The target is a putative pterin-4-alpha-carbinolamine dehydratase.

Target sequence: MTDLSQKHCVPCEGGDPPLTEEEEDGLIKKVNGWFLLRDGEHKIRKVFKLKSFKEAMRLVNSIATIAEKEGHHPDIYIFYNKVQIELFTHAVGGLSENDFIMASKIDLI

Starting nanobody, numbered sequentially like the target: QVQLVESGGGLVQPGGSLRLSCAASGFSVDEKAMYWVRQAPGKGPEWLSHMGAITGNTKYTDSVKGRFTISRDNAKNTLYLQMNSLKPDDTAVYYCVAVDLVDPRIDYWGQGTQVTVSS

All structures and binding changes here are a model's predictions, not laboratory measurements.

What happens with proline in place of the nanobody's Asp30, a CDR1 residue that forms a salt bridge with target Arg58? The mutant is less likely to bind, by the model, and is set aside. It has no reliable placement on the target, probably because proline cannot pair with the arginine's charge and also constrains the loop.

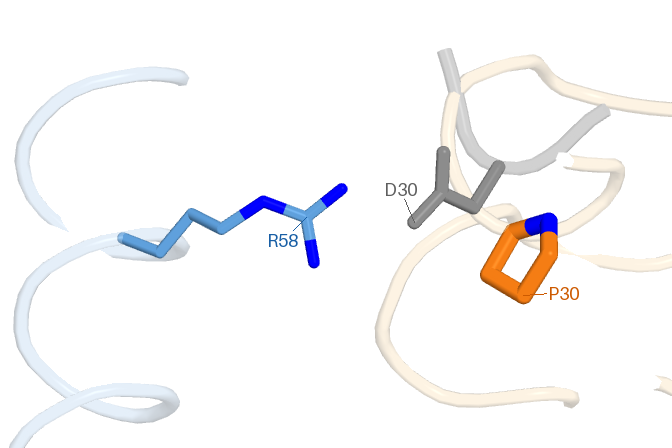
Proline in place of Asp30 near target Arg58, with the old side chain gray, the new one orange and target residues blue. Only one of the repeated predictions is pictured each time, with dashes for its possible hydrogen bonds; a bond that most other predictions lack is treated as absent in the text.

How does the nanobody fare with methionine in place of Ala53 and aspartate in place of Val102? Ala53, in CDR2, hydrogen-bonds backbone to backbone with target Leu108 and Ile109, while Val102, in CDR3, rests against target Lys69. The predicted loss is large, and the model cannot settle on a complex. Methionine may crowd the backbone pairing, though either mutation could be responsible.

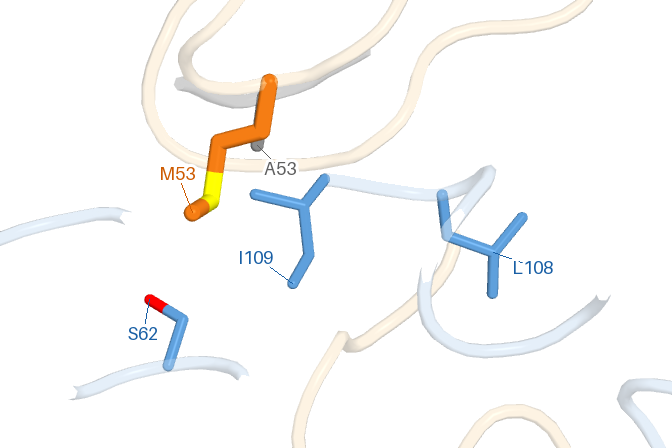
Methionine in place of Ala53, with target Ser62, Leu108 and Ile109.

What about alanine in place of Asp30, phenylalanine in place of Tyr35, proline in place of Ile54 and serine in place of Val102? Asp30, Tyr35 and Val102 meet target Arg58, Met1 and Lys69, respectively. Ile54 lies against target Arg58 and Ile109 and bonds to the latter's backbone. This mutant scores far below the working design, with no dependable binding position. Plausible causes include the missing charge at 30 and proline's lack of a backbone NH at 54.

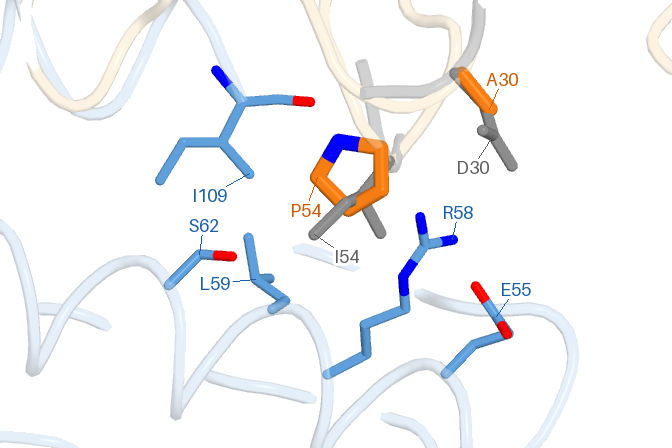
Proline in place of Ile54 and alanine in place of Asp30, overlaid on the earlier pose near target Arg58, Leu59 and Ile109.

Suppose the nanobody has asparagine in place of His50, tyrosine in place of both Val99 and Arg105, and glutamine in place of Val102? His50 grazes target Asp107, Val99 contacts target Met1, Val102 meets target Lys69, and Arg105 lies along target Gln6 and His8. Predicted affinity falls sharply, and the placement becomes uncertain. Two new aromatic rings may be hard for CDR3 to accommodate, but no single mutation can be blamed.

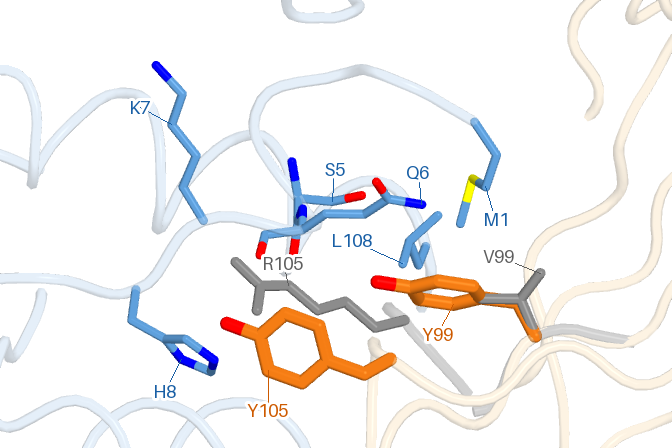
Tyrosine in place of Arg105 and Val99, overlaid on the earlier pose near target Met1, Gln6 and His8.

What does tyrosine in place of His50 do, at a CDR2 position that only brushes target Asp107? It is predicted to stabilize the complex, and the mutant becomes the working design. Tyr50 hydrogen-bonds to Asn32 in a target loop, and the nanobody's Ile54 gains contact with target Leu59. The longer side chain may help through its reach, or replacing histidine may simply let CDR2 sit better.

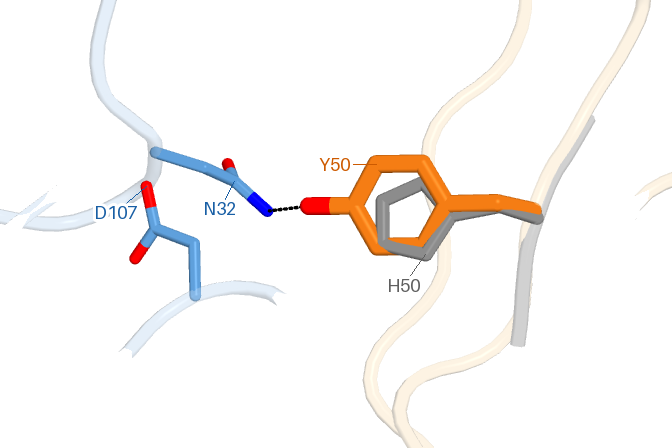
Tyrosine in place of His50, with target Asn32 and Asp107.

What follows from phenylalanine in place of Tyr35, arginine in place of Tyr50, methionine in place of Gly52 and valine in place of Leu101? Tyr35 touches target Met1 and Tyr50 bonds to target Asn32. Gly52 skims target Leu108 and Ile109, and Leu101 presses against both. The result is a predicted loss. Met52 and Val101 contact target Leu108, and the nanobody's Asp103 gains a salt bridge to target Lys69. These apparently fail to offset the contacts given up with target Met1, Asn32 and Ile109.

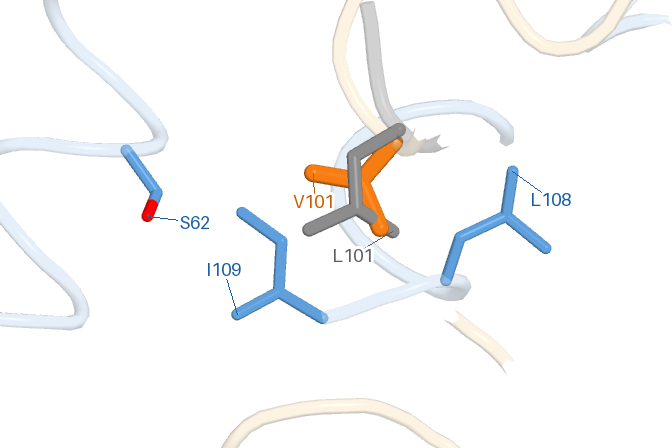
Valine in place of Leu101, with target Ser62, Leu108 and Ile109.

How about alanine in place of Gly52, which skims target Leu108 and Ile109, with leucine in place of Val102, which rests on target Lys69? Predicted affinity rises substantially, and both mutations join the working design. Ala52 nestles against target Leu108, Leu102 makes a backbone hydrogen bond to target Lys69, and the nanobody's Thr55 reaches target Leu59. Meanwhile Tyr35 leaves target Met1, and target Ile109 loses its contact with Leu101 and a hydrogen bond from Thr55. A snugger overall fit is a reasonable guess, though the credit cannot be divided between the mutations.

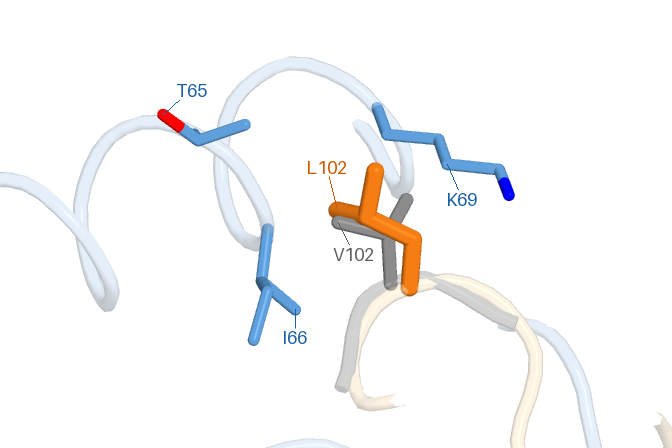
Leucine in place of Val102, with target Thr65, Ile66 and Lys69.

What is the effect of glutamate in place of Leu101, the CDR3 residue lying against target Leu108? It is predicted to destabilize the complex severely. Glu101 makes only glancing contact with target Ile66, and the nanobody's Pro104 loses target Leu108, although Tyr35 regains target Met1. A carboxylate is costly to strip of water and probably suits this greasy patch poorly.

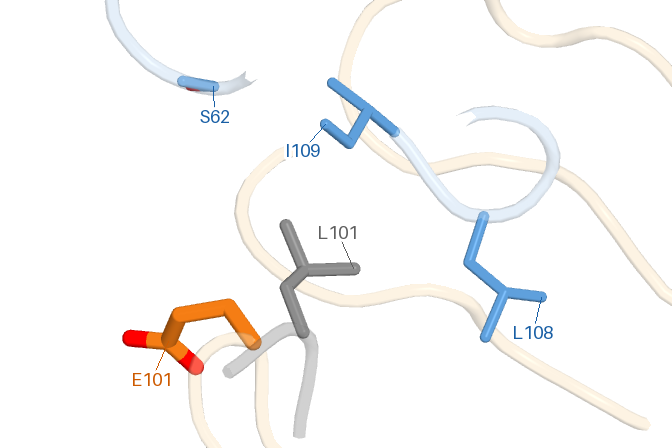
Glutamate in place of Leu101, with target Ser62, Leu108 and Ile109.

What comes of alanine in place of Ser28 and isoleucine in place of Asn57? Ser28, in CDR1, has no lasting contact with the target, and Asn57, in CDR2, lightly touches Lys46 and Phe48 on a target strand. The mutant is much less likely to bind, by the model, which finds no convincing arrangement for it. Such sparse contacts do not explain the drop.

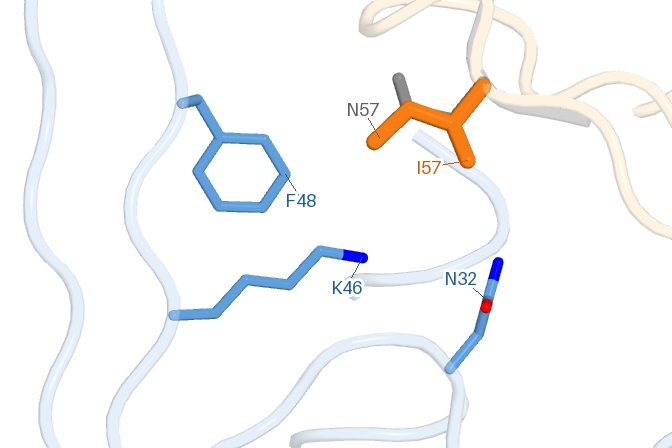
Isoleucine in place of Asn57, overlaid on the earlier pose near target Asn32, Lys46 and Phe48.

And if alanine in place of Ser28 and isoleucine in place of Asn57 come with leucine in place of Val29 and glutamate in place of the nanobody's Asp107? Of the old residues, only Asn57 reaches the target, lightly, at Lys46 and Phe48. This mutant scores above the working design and replaces it. Ile57 lies against target Phe48, a sensible hydrophobic match, while Glu107 grazes target Gln6 and Ala28 and Leu29 make no consistent contact. Leu29, Glu107 or both must account for the reversal, perhaps by shaping the loops, but the contacts do not show how.

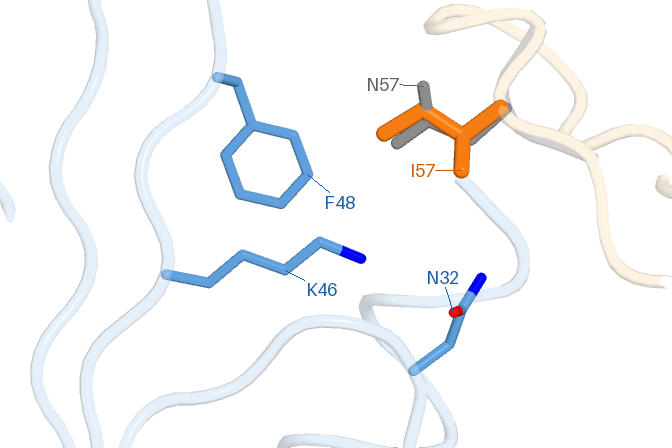
Isoleucine in place of Asn57, with target Asn32, Lys46 and Phe48.

How does the model respond to asparagine in place of Thr55, which sits among target Phe48, Leu59 and Ile109 and pairs with the backbone of Ile109? It gives a large predicted loss and no trustworthy pose. Threonine's branched, methyl-bearing side chain probably fits this hydrophobic hollow in a way that a polar amide cannot.

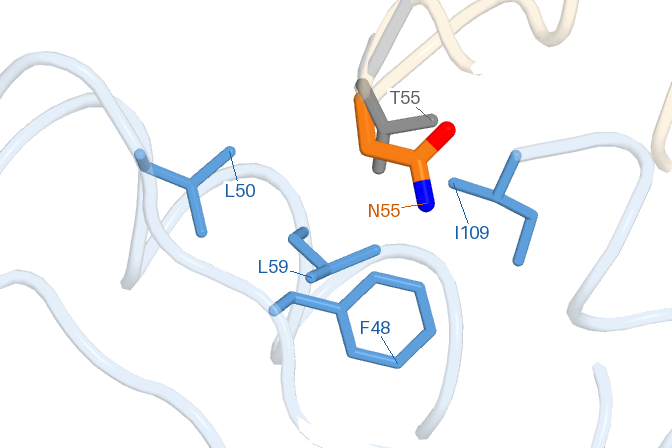
Asparagine in place of Thr55, overlaid on the earlier pose near target Phe48, Leu59 and Ile109.

What about proline in place of Ala33, leucine in place of Ala53, glycine in place of Ile54 and arginine in place of Thr58? Ala33 touches target Leu108, Ala53 and Ile54 pair with the backbone at the target's C-terminus, Ile54 also covers target Arg58 and Leu59, and Thr58 brushes target Asn32. Predicted affinity falls steeply, leaving the docking unresolved. Added bulk at 53 and a missing side chain at 54 could each upset the pairing.

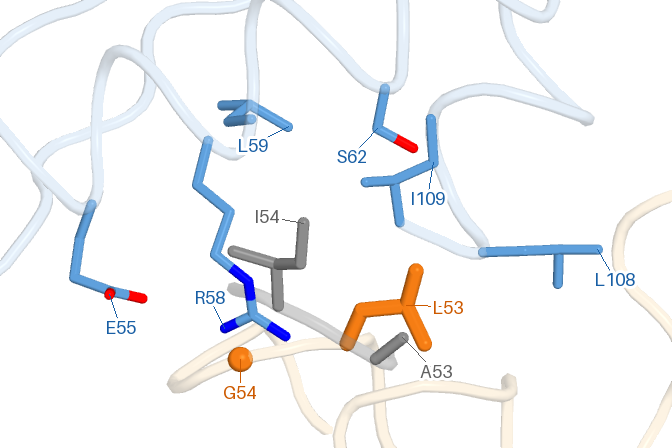
Glycine in place of Ile54 and leucine in place of Ala53, overlaid on the earlier pose near target Arg58, Leu59, Leu108 and Ile109.

What happens with serine in place of Ala52, which in the working design sits in light contact with target Asp107, Leu108 and Ile109? The mutant scores far below that design and cannot be placed with confidence. Only a hydroxyl has been added, which suggests that a polar group finds no good partner in this sheltered spot.

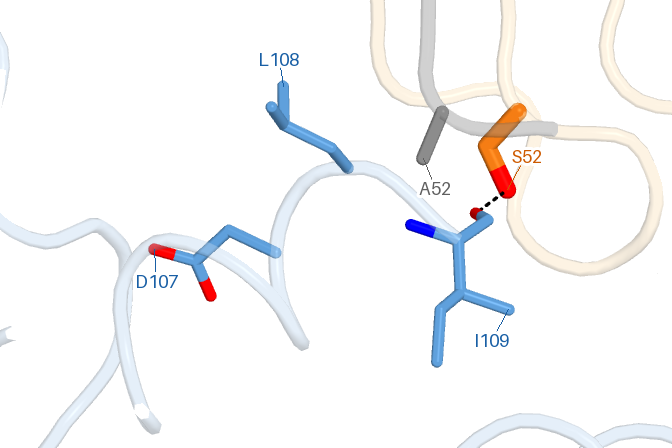
Serine in place of Ala52, with target Asp107, Leu108 and Ile109.

What results from proline in place of Asp30, histidine in place of Tyr35, arginine in place of Ile54 and isoleucine in place of Leu101? Asp30 holds target Arg58 by a salt bridge and a backbone hydrogen bond, Ile54 contacts target Arg58, Leu59 and Ile109, and Tyr35 and Leu101 border target Leu108. The set is predicted to destabilize the complex greatly, and no clear pose emerges. Pro30 was already unfavorable alone, and Arg54 would bring a positive charge beside the target's arginine.

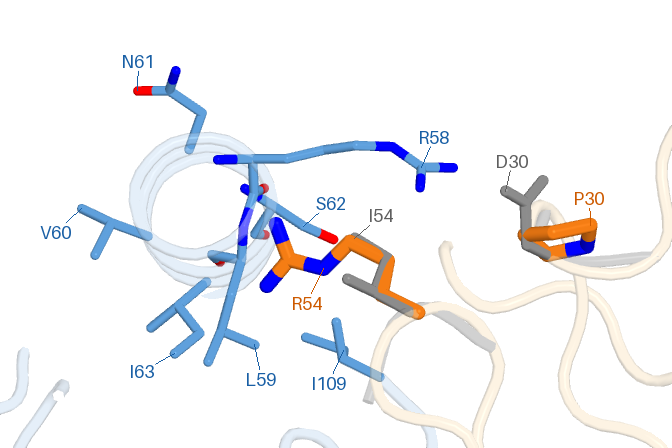
Arginine in place of Ile54 and proline in place of Asp30, overlaid on the earlier pose near target Arg58, Leu59 and Ile109.

Suppose there is leucine in place of Tyr50, glycine in place of Ala52, tyrosine in place of Thr58 and asparagine in place of Leu101? Tyr50 bonds to target Asn32 and Thr58 grazes it, while Ala52 and Leu101 flank target Leu108. The mutant is far less likely to bind, by the model, and its position is unsettled. Polar Asn101 is one suspect, given the result with glutamate, but it is not tested alone.

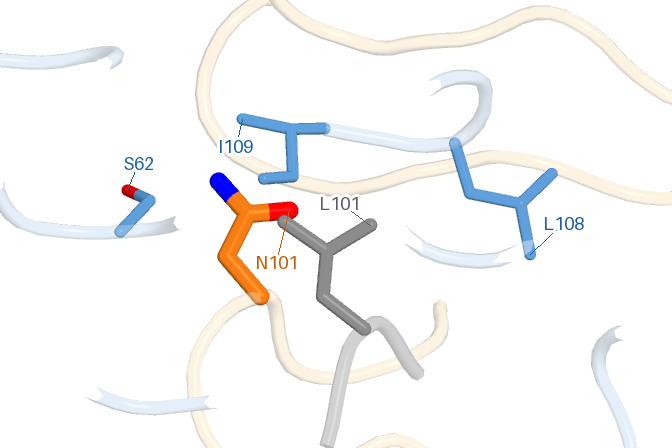
Asparagine in place of Leu101, with target Ser62, Leu108 and Ile109.

How does a mutant fare with serine in place of Ala53, phenylalanine in place of Val99, valine in place of Leu102 and glutamate in place of Asp103? Ala53 pairs with the backbone of target Leu108 and Ile109, Val99 skims target Leu108, Leu102 bonds to target Lys69, and Asp103 brushes that lysine. The predicted loss is heavy, with no credible complex to inspect. Restoring Val102 undoes part of an earlier favorable pair, and the larger residues at 53 and 99 may crowd the target's C-terminus.

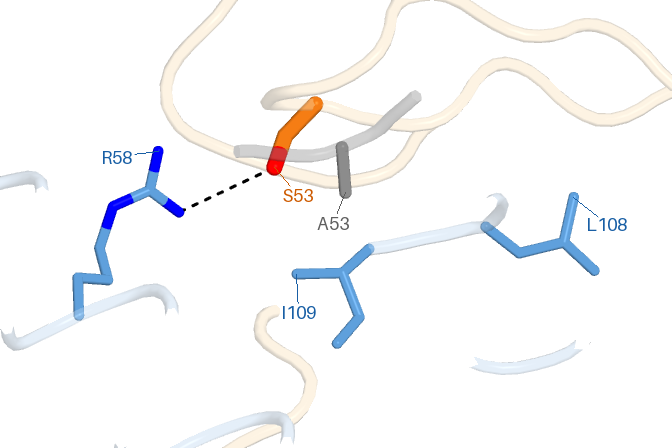
Serine in place of Ala53, with target Arg58, Leu108 and Ile109.

What about leucine in place of Tyr50, glycine in place of both Ala52 and Thr55, and asparagine in place of Thr58? Tyr50 and Thr58 meet target Asn32, Ala52 lies near target Leu108, and Thr55 nestles among target Phe48, Leu59 and Ile109. Predicted affinity falls. Leu50 and the nanobody's Tyr35 now lean on target Leu108, while Gly52 and Asn58 keep the same faint contacts as before. Gly55 preserves the backbone bond to target Ile109 but leaves the hollow empty, which may account for some of the decline.

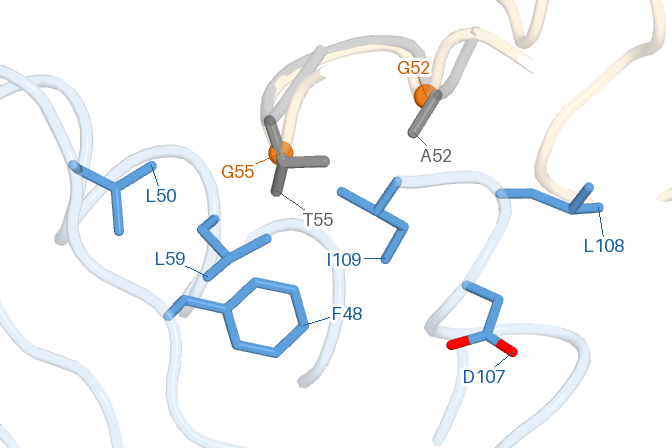
Glycine in place of Thr55 and Ala52, with target Phe48, Leu59, Leu108 and Ile109.

What does threonine in place of Tyr50, the hydrogen-bond partner of target Asn32, do by itself? The mutant scores about level with the working design, which is retained. Thr50 makes no persistent contact with the target, so the bond to Asn32 appears dispensable here. Tyrosine's earlier benefit may have owed more to removing histidine.

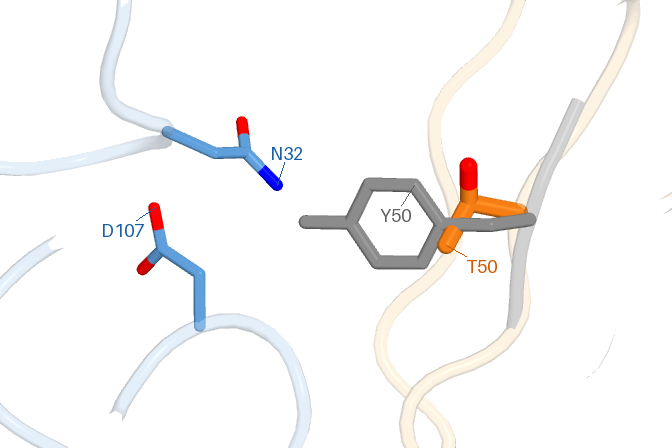
Threonine in place of Tyr50, with target Asn32 and Asp107.

What follows from glutamate in place of both Asp30 and Ile54, phenylalanine in place of Tyr50 and serine in place of Asp103? Asp30 pairs with target Arg58, Ile54 covers target Arg58, Leu59 and Ile109, Tyr50 bonds to target Asn32, and Asp103 grazes target Lys69. The mutant scores far below the working design. Glu30 loses the salt bridge despite keeping the charge. Glu54 holds on to target Ile109 and hydrogen-bonds to target Ser62, but gives up Arg58 and Leu59. Phe50 touches target Leu108, and Ser103 stays near target Lys69. Losing both holds on the target's Arg58 helix is a likely cause.

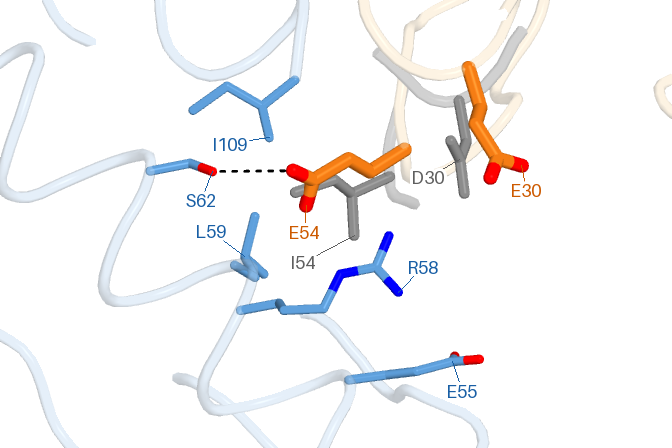
Glutamate in place of Ile54 and Asp30, with target Arg58, Leu59, Ser62 and Ile109.

The best design overall carries Ala28, Leu29, Tyr50, Ala52, Ile57, Leu102 and Glu107. It scores far above the starting nanobody, and the model is confident of its interface.

Final sequence: QVQLVESGGGLVQPGGSLRLSCAASGFALDEKAMYWVRQAPGKGPEWLSYMAAITGITKYTDSVKGRFTISRDNAKNTLYLQMNSLKPDDTAVYYCVAVDLLDPRIEYWGQGTQVTVSS

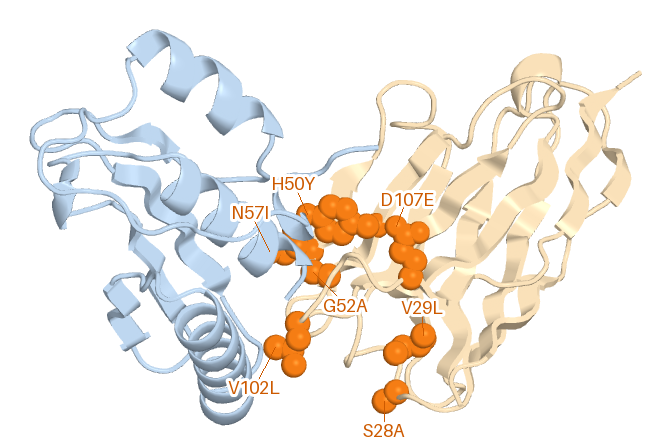
The final complex, with the target pale blue, the nanobody pale orange and the side chains that differ from the start as orange spheres.

The predictions favor a binder that grips the target's C-terminal Leu108 and Ile109, with CDR2 positions 53 to 55 pairing backbone to backbone. The preferred side chains there are a small alanine at 53, a hydrophobic isoleucine at 54 against target Arg58 and Leu59, and threonine at 55 among target Phe48, Leu59 and Ile109, with alanine just before them at 52. The nanobody's Ala33, Leu101 and Pro104 give nonpolar cover to target Leu108. Around this core, the model favors aspartate at 30 for target Arg58, leucine at 102 beside target Lys69, and isoleucine at 57 on target Phe48, the last only in the company of the mutations at 29 and 107. Position 50 accepts tyrosine or threonine.

The clearest things to avoid, by the model, are proline at 30, a hydroxyl at 52, an amide at 55 and a negative charge at 101. Replacements at 53 and 54 also fare badly, though they appear only alongside other mutations.